# Notebook: editing a helical minibinder against a SnoaL-like domain

## The starting design

The target is a SnoaL-like domain-containing protein from Frankiaceae, and the binder is a 66-residue minibinder. Nothing here has been measured in a lab: the structures are computed, and each effect is called from a structure prediction model's own judgment of the interface.

Target sequence: MDLADRLALGELPARYGDLIDDRNWRDLDQIFLADATFEIPGQVLDGLAEIRAFMVQARHPRTHIMTNIYVDETPDGVILRFRLVGMRPDGRISSGRYRDVVVRRPDGWRVARRVFTATPYEESA

Starting binder sequence: DEDDEDEDEVDENGDSRTEKRFDRAVKRVMKMNKKKPGYAKIFSEKEIAALVKATKKALKAQRAAQ

Predicted complex (target, then binder):
Amino acid sequence: MDLADRLALGELPARYGDLIDDRNWRDLDQIFLADATFEIPGQVLDGLAEIRAFMVQARHPRTHIMTNIYVDETPDGVILRFRLVGMRPDGRISSGRYRDVVVRRPDGWRVARRVFTATPYEESA
Amino acid sequence: DEDDEDEDEVDENGDSRTEKRFDRAVKRVMKMNKKKPGYAKIFSEKEIAALVKATKKALKAQRAAQ
């Protein structure tokens, strides 16, 4: 993987966050493959159409800041790991982690599989 | 079969394959959310209908500009 690819992969989380903040559900094909899967707590979205449908229906944090980004080359593919810091309308902070399997297409990198895990504000114990 | 449809083909409602898949997905995701409270808070059905309409308009406009 060359330096240009690493830079492009570093931008992919930021582009996703901006699309959500702008409520731009149309351009989610710039992020996800048509057959991508997106797992969130308790729910798996199968394909870009279901991802769009979820994004339209859900209330989102007002602002998504995606950070702590790692690009891992593995024998089974390229893995992108990063964190969400989200500002909600009530001023509280949303936190979580993403793990993406990403693939290179002629027009850029796309998410094939995504898992989001929420991080609680407090420890349960 | 769905992979064989031309994206430029539209039905009597002006919907291409993309909009039709989106409509089916909206119904499926709504059923999921009603069955089990999920991680995210959900808009009302009336709000969702308006947001779906706006999203379909944007998808159609993008296709027309290509």
């Amino acid at each position: 993987m060359d330096l240009a690819d690493r830079l492009a992969l570093g931008e992919l989380p930021a582009r996703y966050g901006d699309l959500i903040d702008d409520r731009n559900w149309r351009d989610l094909d710039q992020i996800f493959l048509a057959d991508a899967t997106f797992e969130i707590p308790g729910q798996v979205l199968d394909g870009l159409a279901e991802i769009r449908a979820f994004m339209v229906q859900a209330r989102h944090p007002r602002t998504h800041i995606m950070t702590n980004i790692y690009v891992d080359e593995t024998p089974d593919g390229v893995i992108l790991r990063f964190r969400l810091v989200g500002m909600r309308p009530d001023g509280r902070i949303s936190s979580g982690r993403y793990r993406d399997v990403v693939v290179r297409r002629p027009d850029g990198w796309r998410v094939a599989r995504r898992v989001f895990t929420a991080t609680p504000y407090e420890e349960s114990a | 079969d769905e992979d064989d449809e031309d994206e430029d083909e539209v039905d009597e409602n002006g919907d291409s394959r993309t909009e039709k898949r989106f409509d089916r997905a909206v119904k499926r995701v709504m059923k999921m959310n009603k069955k089990k409270p999920g991680y995210a808070k959900i808009f009302s059905e009336k709000e969702i209908a308006a947001l779906v309409k706006a999203t379909k308009k944007a998808l159609k406009a993008q296709r027309a500009a290509q």

The binder uses helix 2, helix 3 and the loop between them. From helix 2, F22, V26 and V29 lie against the target's helical stretch around A53, R28 forms a salt bridge with target E50, and M32 reaches strand residue Q43. In the loop, Y39 meets target P41, F116 and A118, A40 touches F54, and K41 and F43 pair backbone to backbone with R59 and Q57. On helix 3, E47 forms a salt bridge with target R59, I48 rests on Q57, T55 meets W25 and V56, and A58, L59 and Q62 gather around R26.

Each edit below is made on the working design, meaning the best design at that point.

## R21K with F43L

The R21K, F43L variant is predicted to bind the target far worse, and the working design stays as it is. R21, on helix 2, only grazes target A49. F43, in the loop, lies over Q57, A58 and R59. The model finds no pose it trusts for the variant, so the new contacts are unknown. Leucine lacks phenylalanine's aromatic ring, which may matter beside those residues, but the two edits cannot be separated.

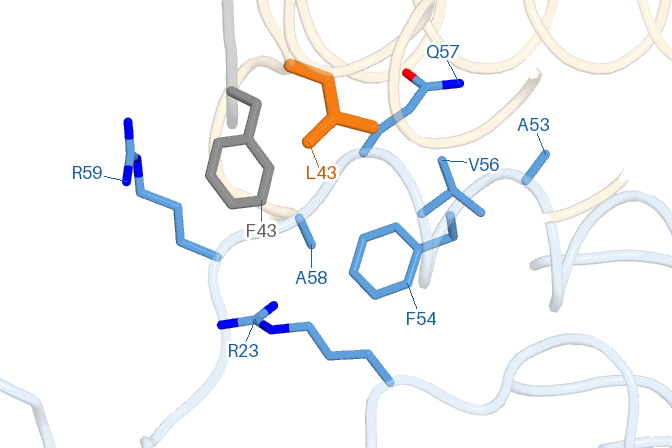
F43L laid onto the earlier design's pose, with the old side chain in gray, the new one in orange and target residues including Q57, A58 and R59 in blue. In every panel, a dashed line is a polar contact in that particular model; some don't hold up in repeat predictions, and the text doesn't count them.

## I48E

The predicted binding outcome for I48E, with the working design as the point of comparison, is a large loss, and the edit is dropped. I48 sits on helix 3 and rests its greasy side chain on target Q57. Glutamate puts a negative charge there instead, and the prediction no longer yields a reliable pose. A likely reason is that Q57 offers no positive charge to repay glutamate for leaving water.

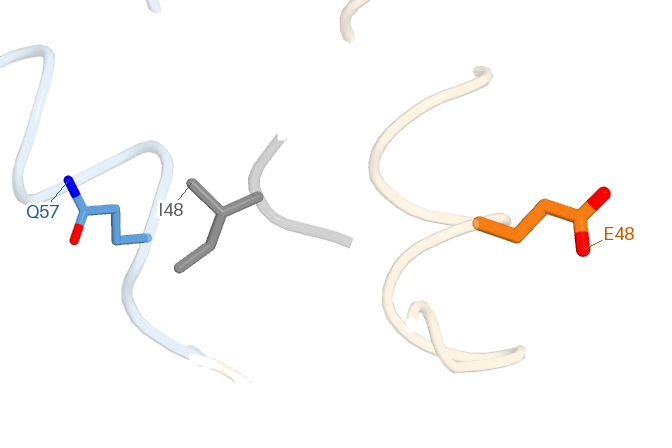
I48E laid onto the earlier design's pose, beside target Q57.

## L59Q

For the binder carrying L59Q, association with the target is predicted to be strongly disfavored relative to the working design, which is kept. L59 is on helix 3, where it covers part of target R26, a loop residue. Glutamine is similar in length but polar, and the modelled complex loses its definition. The loss probably reflects the missing hydrophobic surface against the carbon chain of R26.

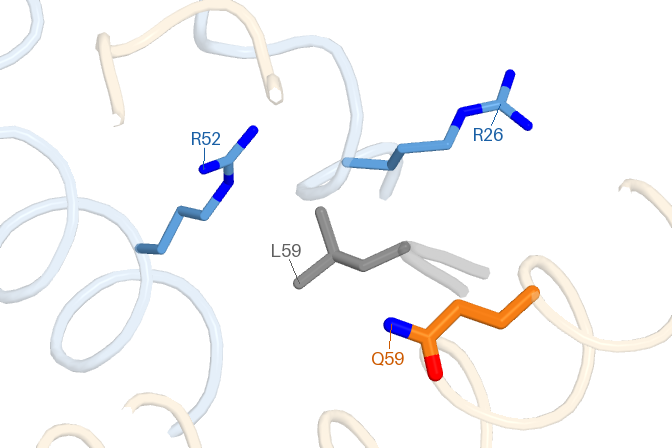
L59Q laid onto the earlier design's pose, near target R26 and R52.

## R28F with A58G

Predicted binding to the target, given R28F and A58G, drops sharply, and neither edit is carried forward. R28, on helix 2, forms a salt bridge with target E50; A58, on helix 3, touches R26. No dependable pose emerges for the pair. Phenylalanine has no charge to offer E50, which plausibly contributes, though the glycine edit arrives alongside and its share is unknown.

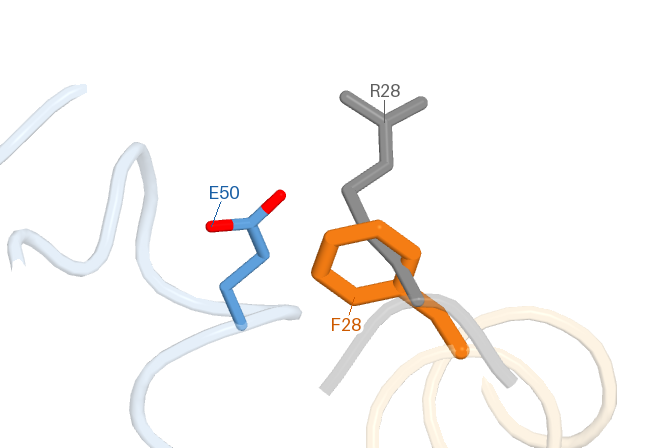
R28F laid onto the earlier design's pose, facing target E50.

## R21E

Against the target, the R21E variant is predicted to perform far worse than the working design, which stays in place. This edit tests position 21 alone. Arginine makes only slight contact with target A49, and glutamate reverses its charge. The model cannot place the variant with confidence. So small a contact does not explain so large a loss.

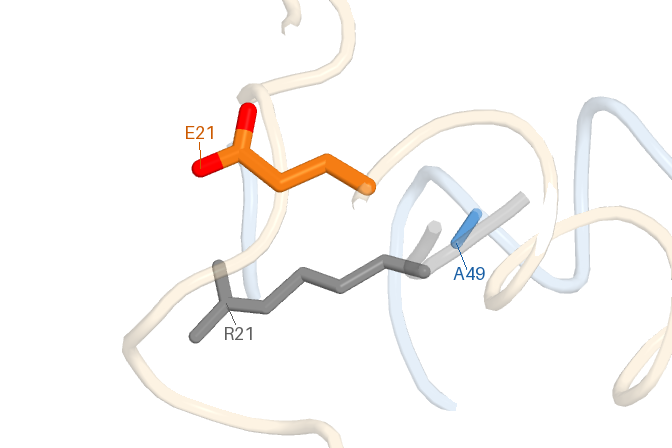
R21E laid onto the earlier design's pose, near target A49.

## V52L

The V52L variant is predicted to bind the target far worse, so valine remains. V52 is on helix 3 and just reaches target V56. Leucine is also hydrophobic and only slightly larger, yet the predicted complex becomes uncertain. The original contact is too slight to account for this, and the cause stays open.

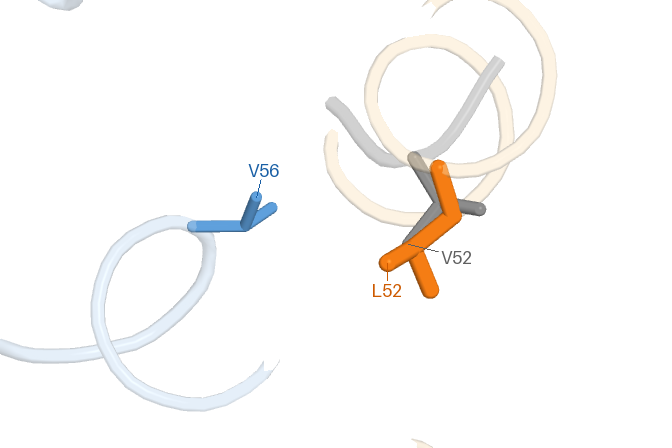
V52L beside target V56.

## A25I

The predicted binding outcome for A25I, with the working design as the point of comparison, is a large loss, and alanine is retained. A25 is on helix 2, against target helix residues A49 and E50. Isoleucine is much bulkier, and no credible pose is found. The added bulk may be hard to fit where alanine already sits against the target.

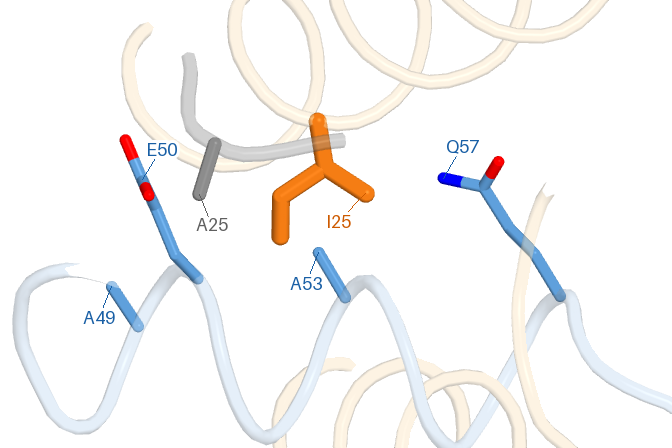
A25I laid onto the earlier design's pose, near target A49, E50, A53 and Q57.

## V29N

For the binder carrying V29N, association with the target is predicted to be strongly disfavored relative to the working design, and the edit is set aside. V29 lies mid-interface on helix 2, touching target E50, A53, F54 and Q57. Asparagine is polar, and its variant has no well-determined pose. It probably makes a poor partner for the hydrophobic A53 and F54.

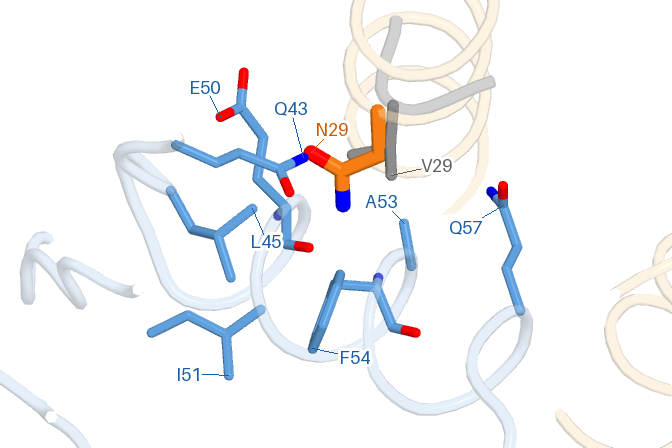
V29N laid onto the earlier design's pose, near target residues including E50, A53, F54 and Q57.

## I48F with L59P

Predicted binding to the target, given I48F and L59P, drops sharply, and both positions revert. On helix 3, I48 covers target Q57 and L59 covers R26. The variant's placement is not trustworthy. Proline tends to disrupt a helix, which could be enough to disturb this surface, but the pair does not show whether phenylalanine at 48 does harm too.

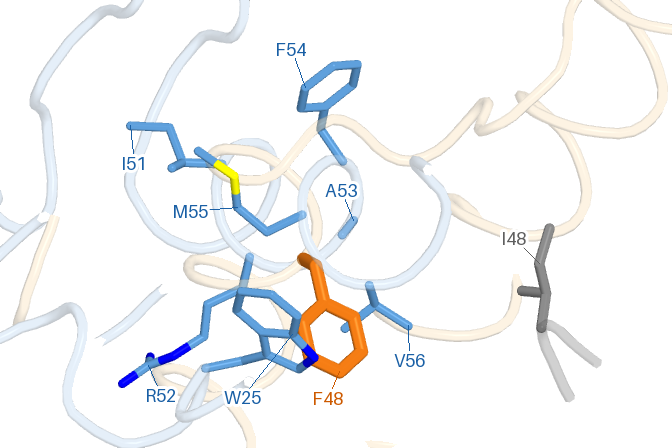
I48F laid onto the earlier design's pose, near target residues including W25, F54 and V56.

## M30N with M32L

Against the target, the M30N, M32L variant is predicted to perform far worse than the working design, which is unchanged. Both residues are on helix 2: M30 only skims target Q57, while M32 packs against Q43. The model reaches no firm pose. Swapping methionine for polar asparagine removes hydrophobic surface, a possible cause, but the edits were not tried separately.

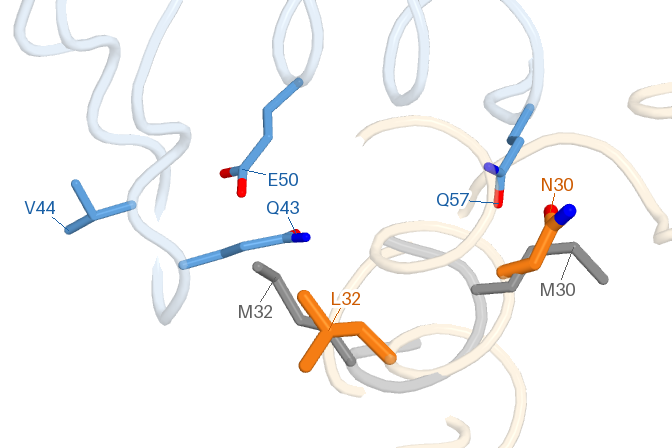
M30N and M32L laid onto the earlier design's pose, near target Q43, V44, E50 and Q57.

## A40D with F43T

The A40D, F43T variant is predicted to bind the target far worse, and the loop keeps its residues. A40 touches target F54, and F43 covers Q57, A58 and R59. With both changed, the interface cannot be modelled reliably. A charged aspartate is an unlikely match for aromatic F54, though the smaller threonine may share the blame.

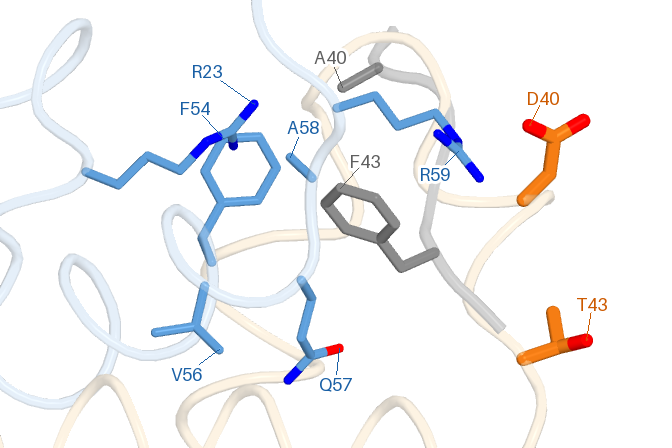
A40D and F43T laid onto the earlier design's pose, near target residues including F54, Q57 and R59.

## I42Y with L59Y

The predicted binding outcome for I42Y and L59Y, with the working design as the point of comparison, is a large loss, and neither tyrosine is kept. I42, in the loop, packs against target Q57 and A58; L59, on helix 3, packs against R26. The new arrangement is left unresolved. Tyrosine is bulkier than either original, so crowding is possible, at one site or both.

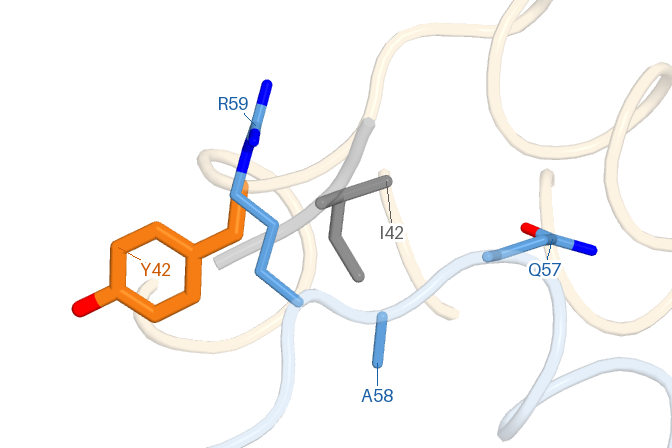
I42Y laid onto the earlier design's pose, near target Q57, A58 and R59.

## A40F with L51D

For the binder carrying A40F and L51D, association with the target is predicted to be favored over the working design, and both edits are carried forward. In the loop, A40 touches only target F54; F40 reaches I40, F54, A58 and F116. On helix 3, L51 barely meets V56, whereas D51 forms a salt bridge with R23 and a hydrogen bond with W25. Y39 gives up F116, and F43 gives up its packing on Q57. The larger aromatic surface and the new opposite charge both suit their neighbors, but their shares cannot be divided.

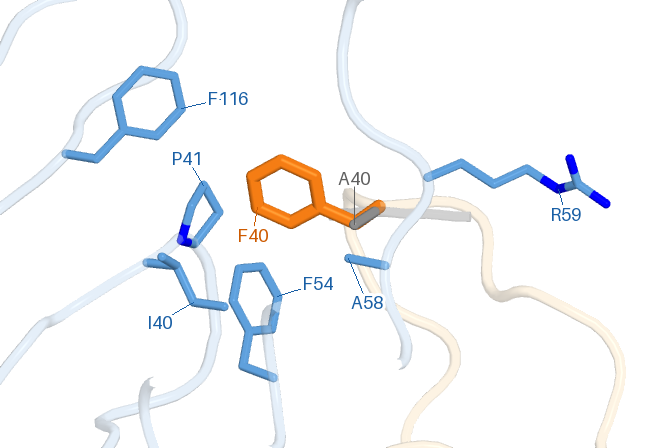
A40F near target I40, P41, F54, A58, R59 and F116.

## V29L

Predicted binding to the target, given V29L, rises, and leucine joins the working design. Position 29 is on helix 2. Valine touches E50, A53, F54 and Q57; leucine is listed against only A53 and F54, and M32 loses its packing on Q43. Contact number therefore does not explain the gain. Leucine's greater hydrophobic surface against A53 and F54 may be what counts.

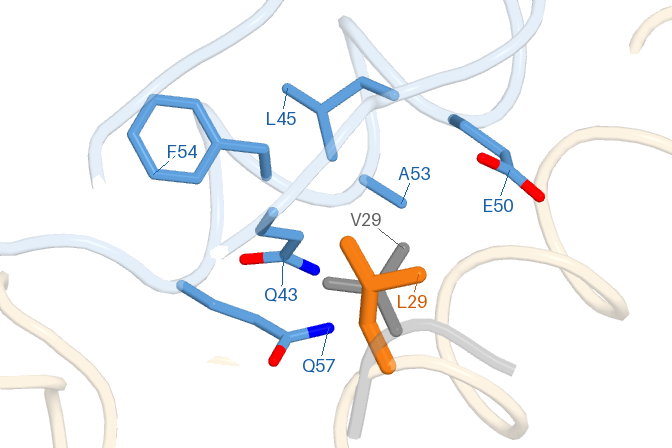
V29L near target residues including E50, A53, F54 and Q57.

## I42Q

Against the target, the I42Q variant is predicted to perform far worse than the working design, which keeps isoleucine. At this loop position I42 packs on target Q57, and Q42 does the same, so the listed contacts do not explain the loss. One possibility is that the polar side chain gives up hydrophobic burial that the contacts do not capture.

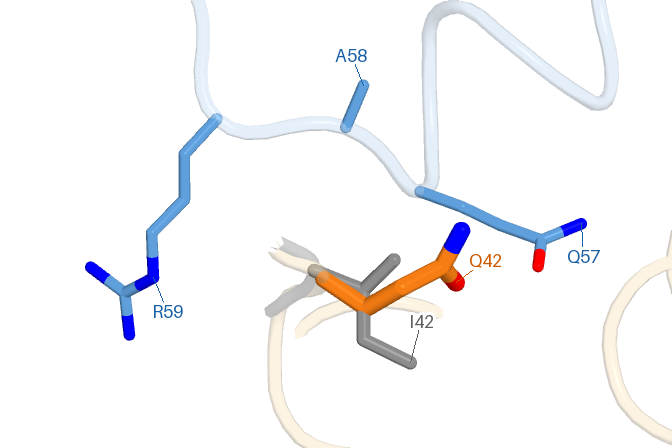
I42Q near target Q57, A58 and R59.

## K41D with F43K

The K41D, F43K variant is predicted to bind the target better, and both edits enter the working design. In the loop, D41 keeps K41's backbone pairing and packing with target R59. K43 keeps the backbone pairing with Q57, and its side chain adds a hydrogen bond to the backbone of V56, despite lying close to the like-charged R23. F40 loses A58. Aspartate also replaces a positive charge near R59 with a negative one, a plausible help, but the pair must share the credit.

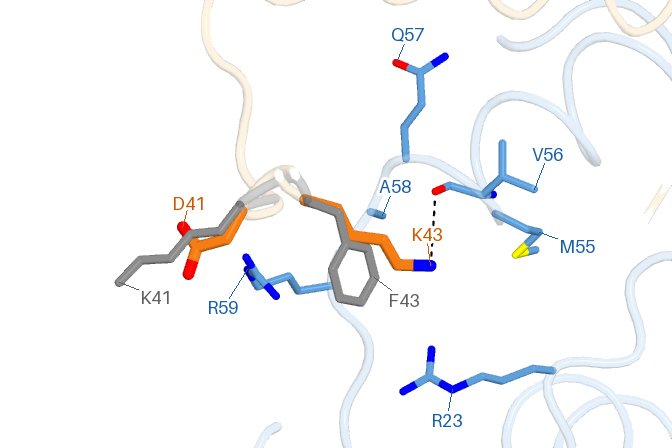
K41D and F43K near target R23, M55, V56, Q57, A58 and R59.

## A25I on the current design

The predicted binding outcome for A25I, with the working design as the point of comparison, is a large loss, and A25 stays. This time the pose can be read. On helix 2, I25 keeps target A49 and E50 and adds A53, while M30 gains Q57; Q62 loses its hydrogen bond to D27. The extra packing does not pay off, perhaps because the bulkier side chain strains the fit.

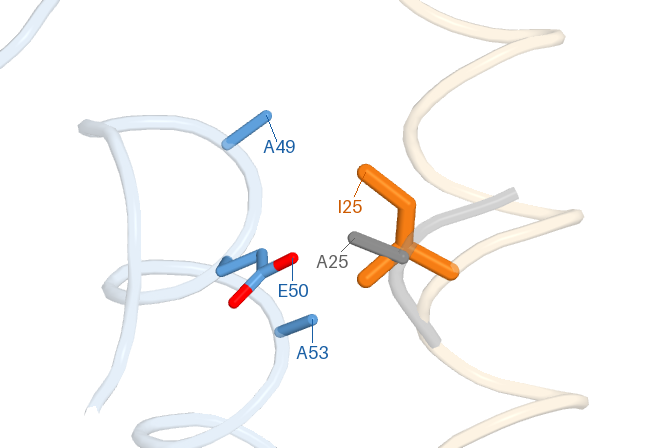
A25I near target A49, E50 and A53.

## F40M with K43R

For the binder carrying F40M and K43R, association with the target is predicted to be on par with the working design, which therefore stands. In the loop, M40 keeps F54 and gains A58 but gives up I40, P41 and F116. R43 retains the hydrogen bond to the backbone of V56, the backbone pairing with Q57 and the nearness to R23. Y39 gains F116, while Q62 loses D27. Both swaps preserve broad character, hydrophobic at 40 and positive at 43, which may be why little changes.

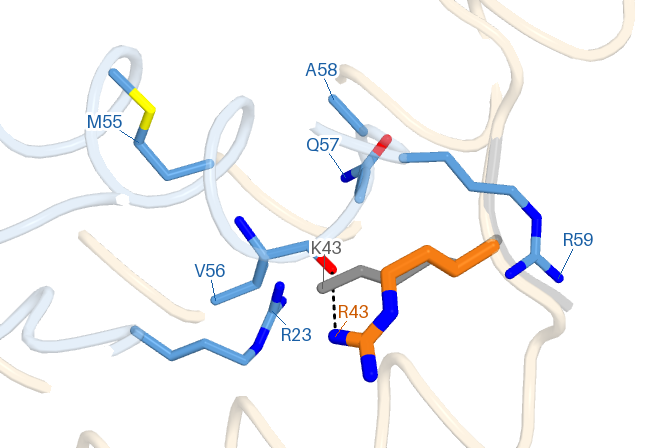
K43R near target R23, M55, V56, Q57, A58 and R59.

## The final design

The best design overall is the one carrying A40F, L51D, V29L, K41D and F43K. It is predicted to bind far better than the starting design, and its modelled interface is confident. D51 still bonds with target W25 there, although its salt bridge with R23 is no longer listed.

Final binder sequence: DEDDEDEDEVDENGDSRTEKRFDRAVKRLMKMNKKKPGYFDIKSEKEIAADVKATKKALKAQRAAQ

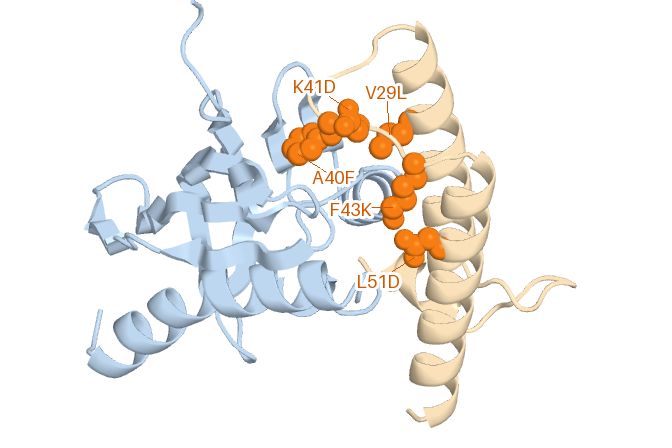
The whole final complex, with the target pale blue, the binder pale orange and the side chains that differ from the start as orange spheres.

## What this target wants from a binder

The predictions favor a hydrophobic helix 2 face against target A53 and F54. At position 29, leucine is preferred to valine, and asparagine is strongly disfavored. Position 25 should stay small: isoleucine fails in both backgrounds, even where it gains contact. R28 matches the charge of E50 and is worth keeping, though its only replacement was tested alongside another edit. R21 is also worth keeping, for reasons its slight contact does not reveal.

In the loop, position 40 appears to want a large hydrophobic side chain near F54; phenylalanine and methionine both appear in favorable designs, always with a partner edit. Isoleucine is the safe choice at 42, since glutamine alone is costly. At 43, lysine or arginine can bond to the backbone of V56, while leucine and threonine appear only in losing pairs. Aspartate at 41 places a negative charge near R59, but its separate value is untested.

On helix 3, the predictions favor keeping I48 over Q57, V52 by V56 and L59 against R26. Glutamate at 48, leucine at 52 and glutamine at 59 each cost a great deal alone. Aspartate at 51 suits the neighborhood of R23 and W25, with the caution that it arrived together with A40F. Above all, avoid placing polar or charged groups on the hydrophobic contacts, and do not assume that more contacts mean a better predicted binder.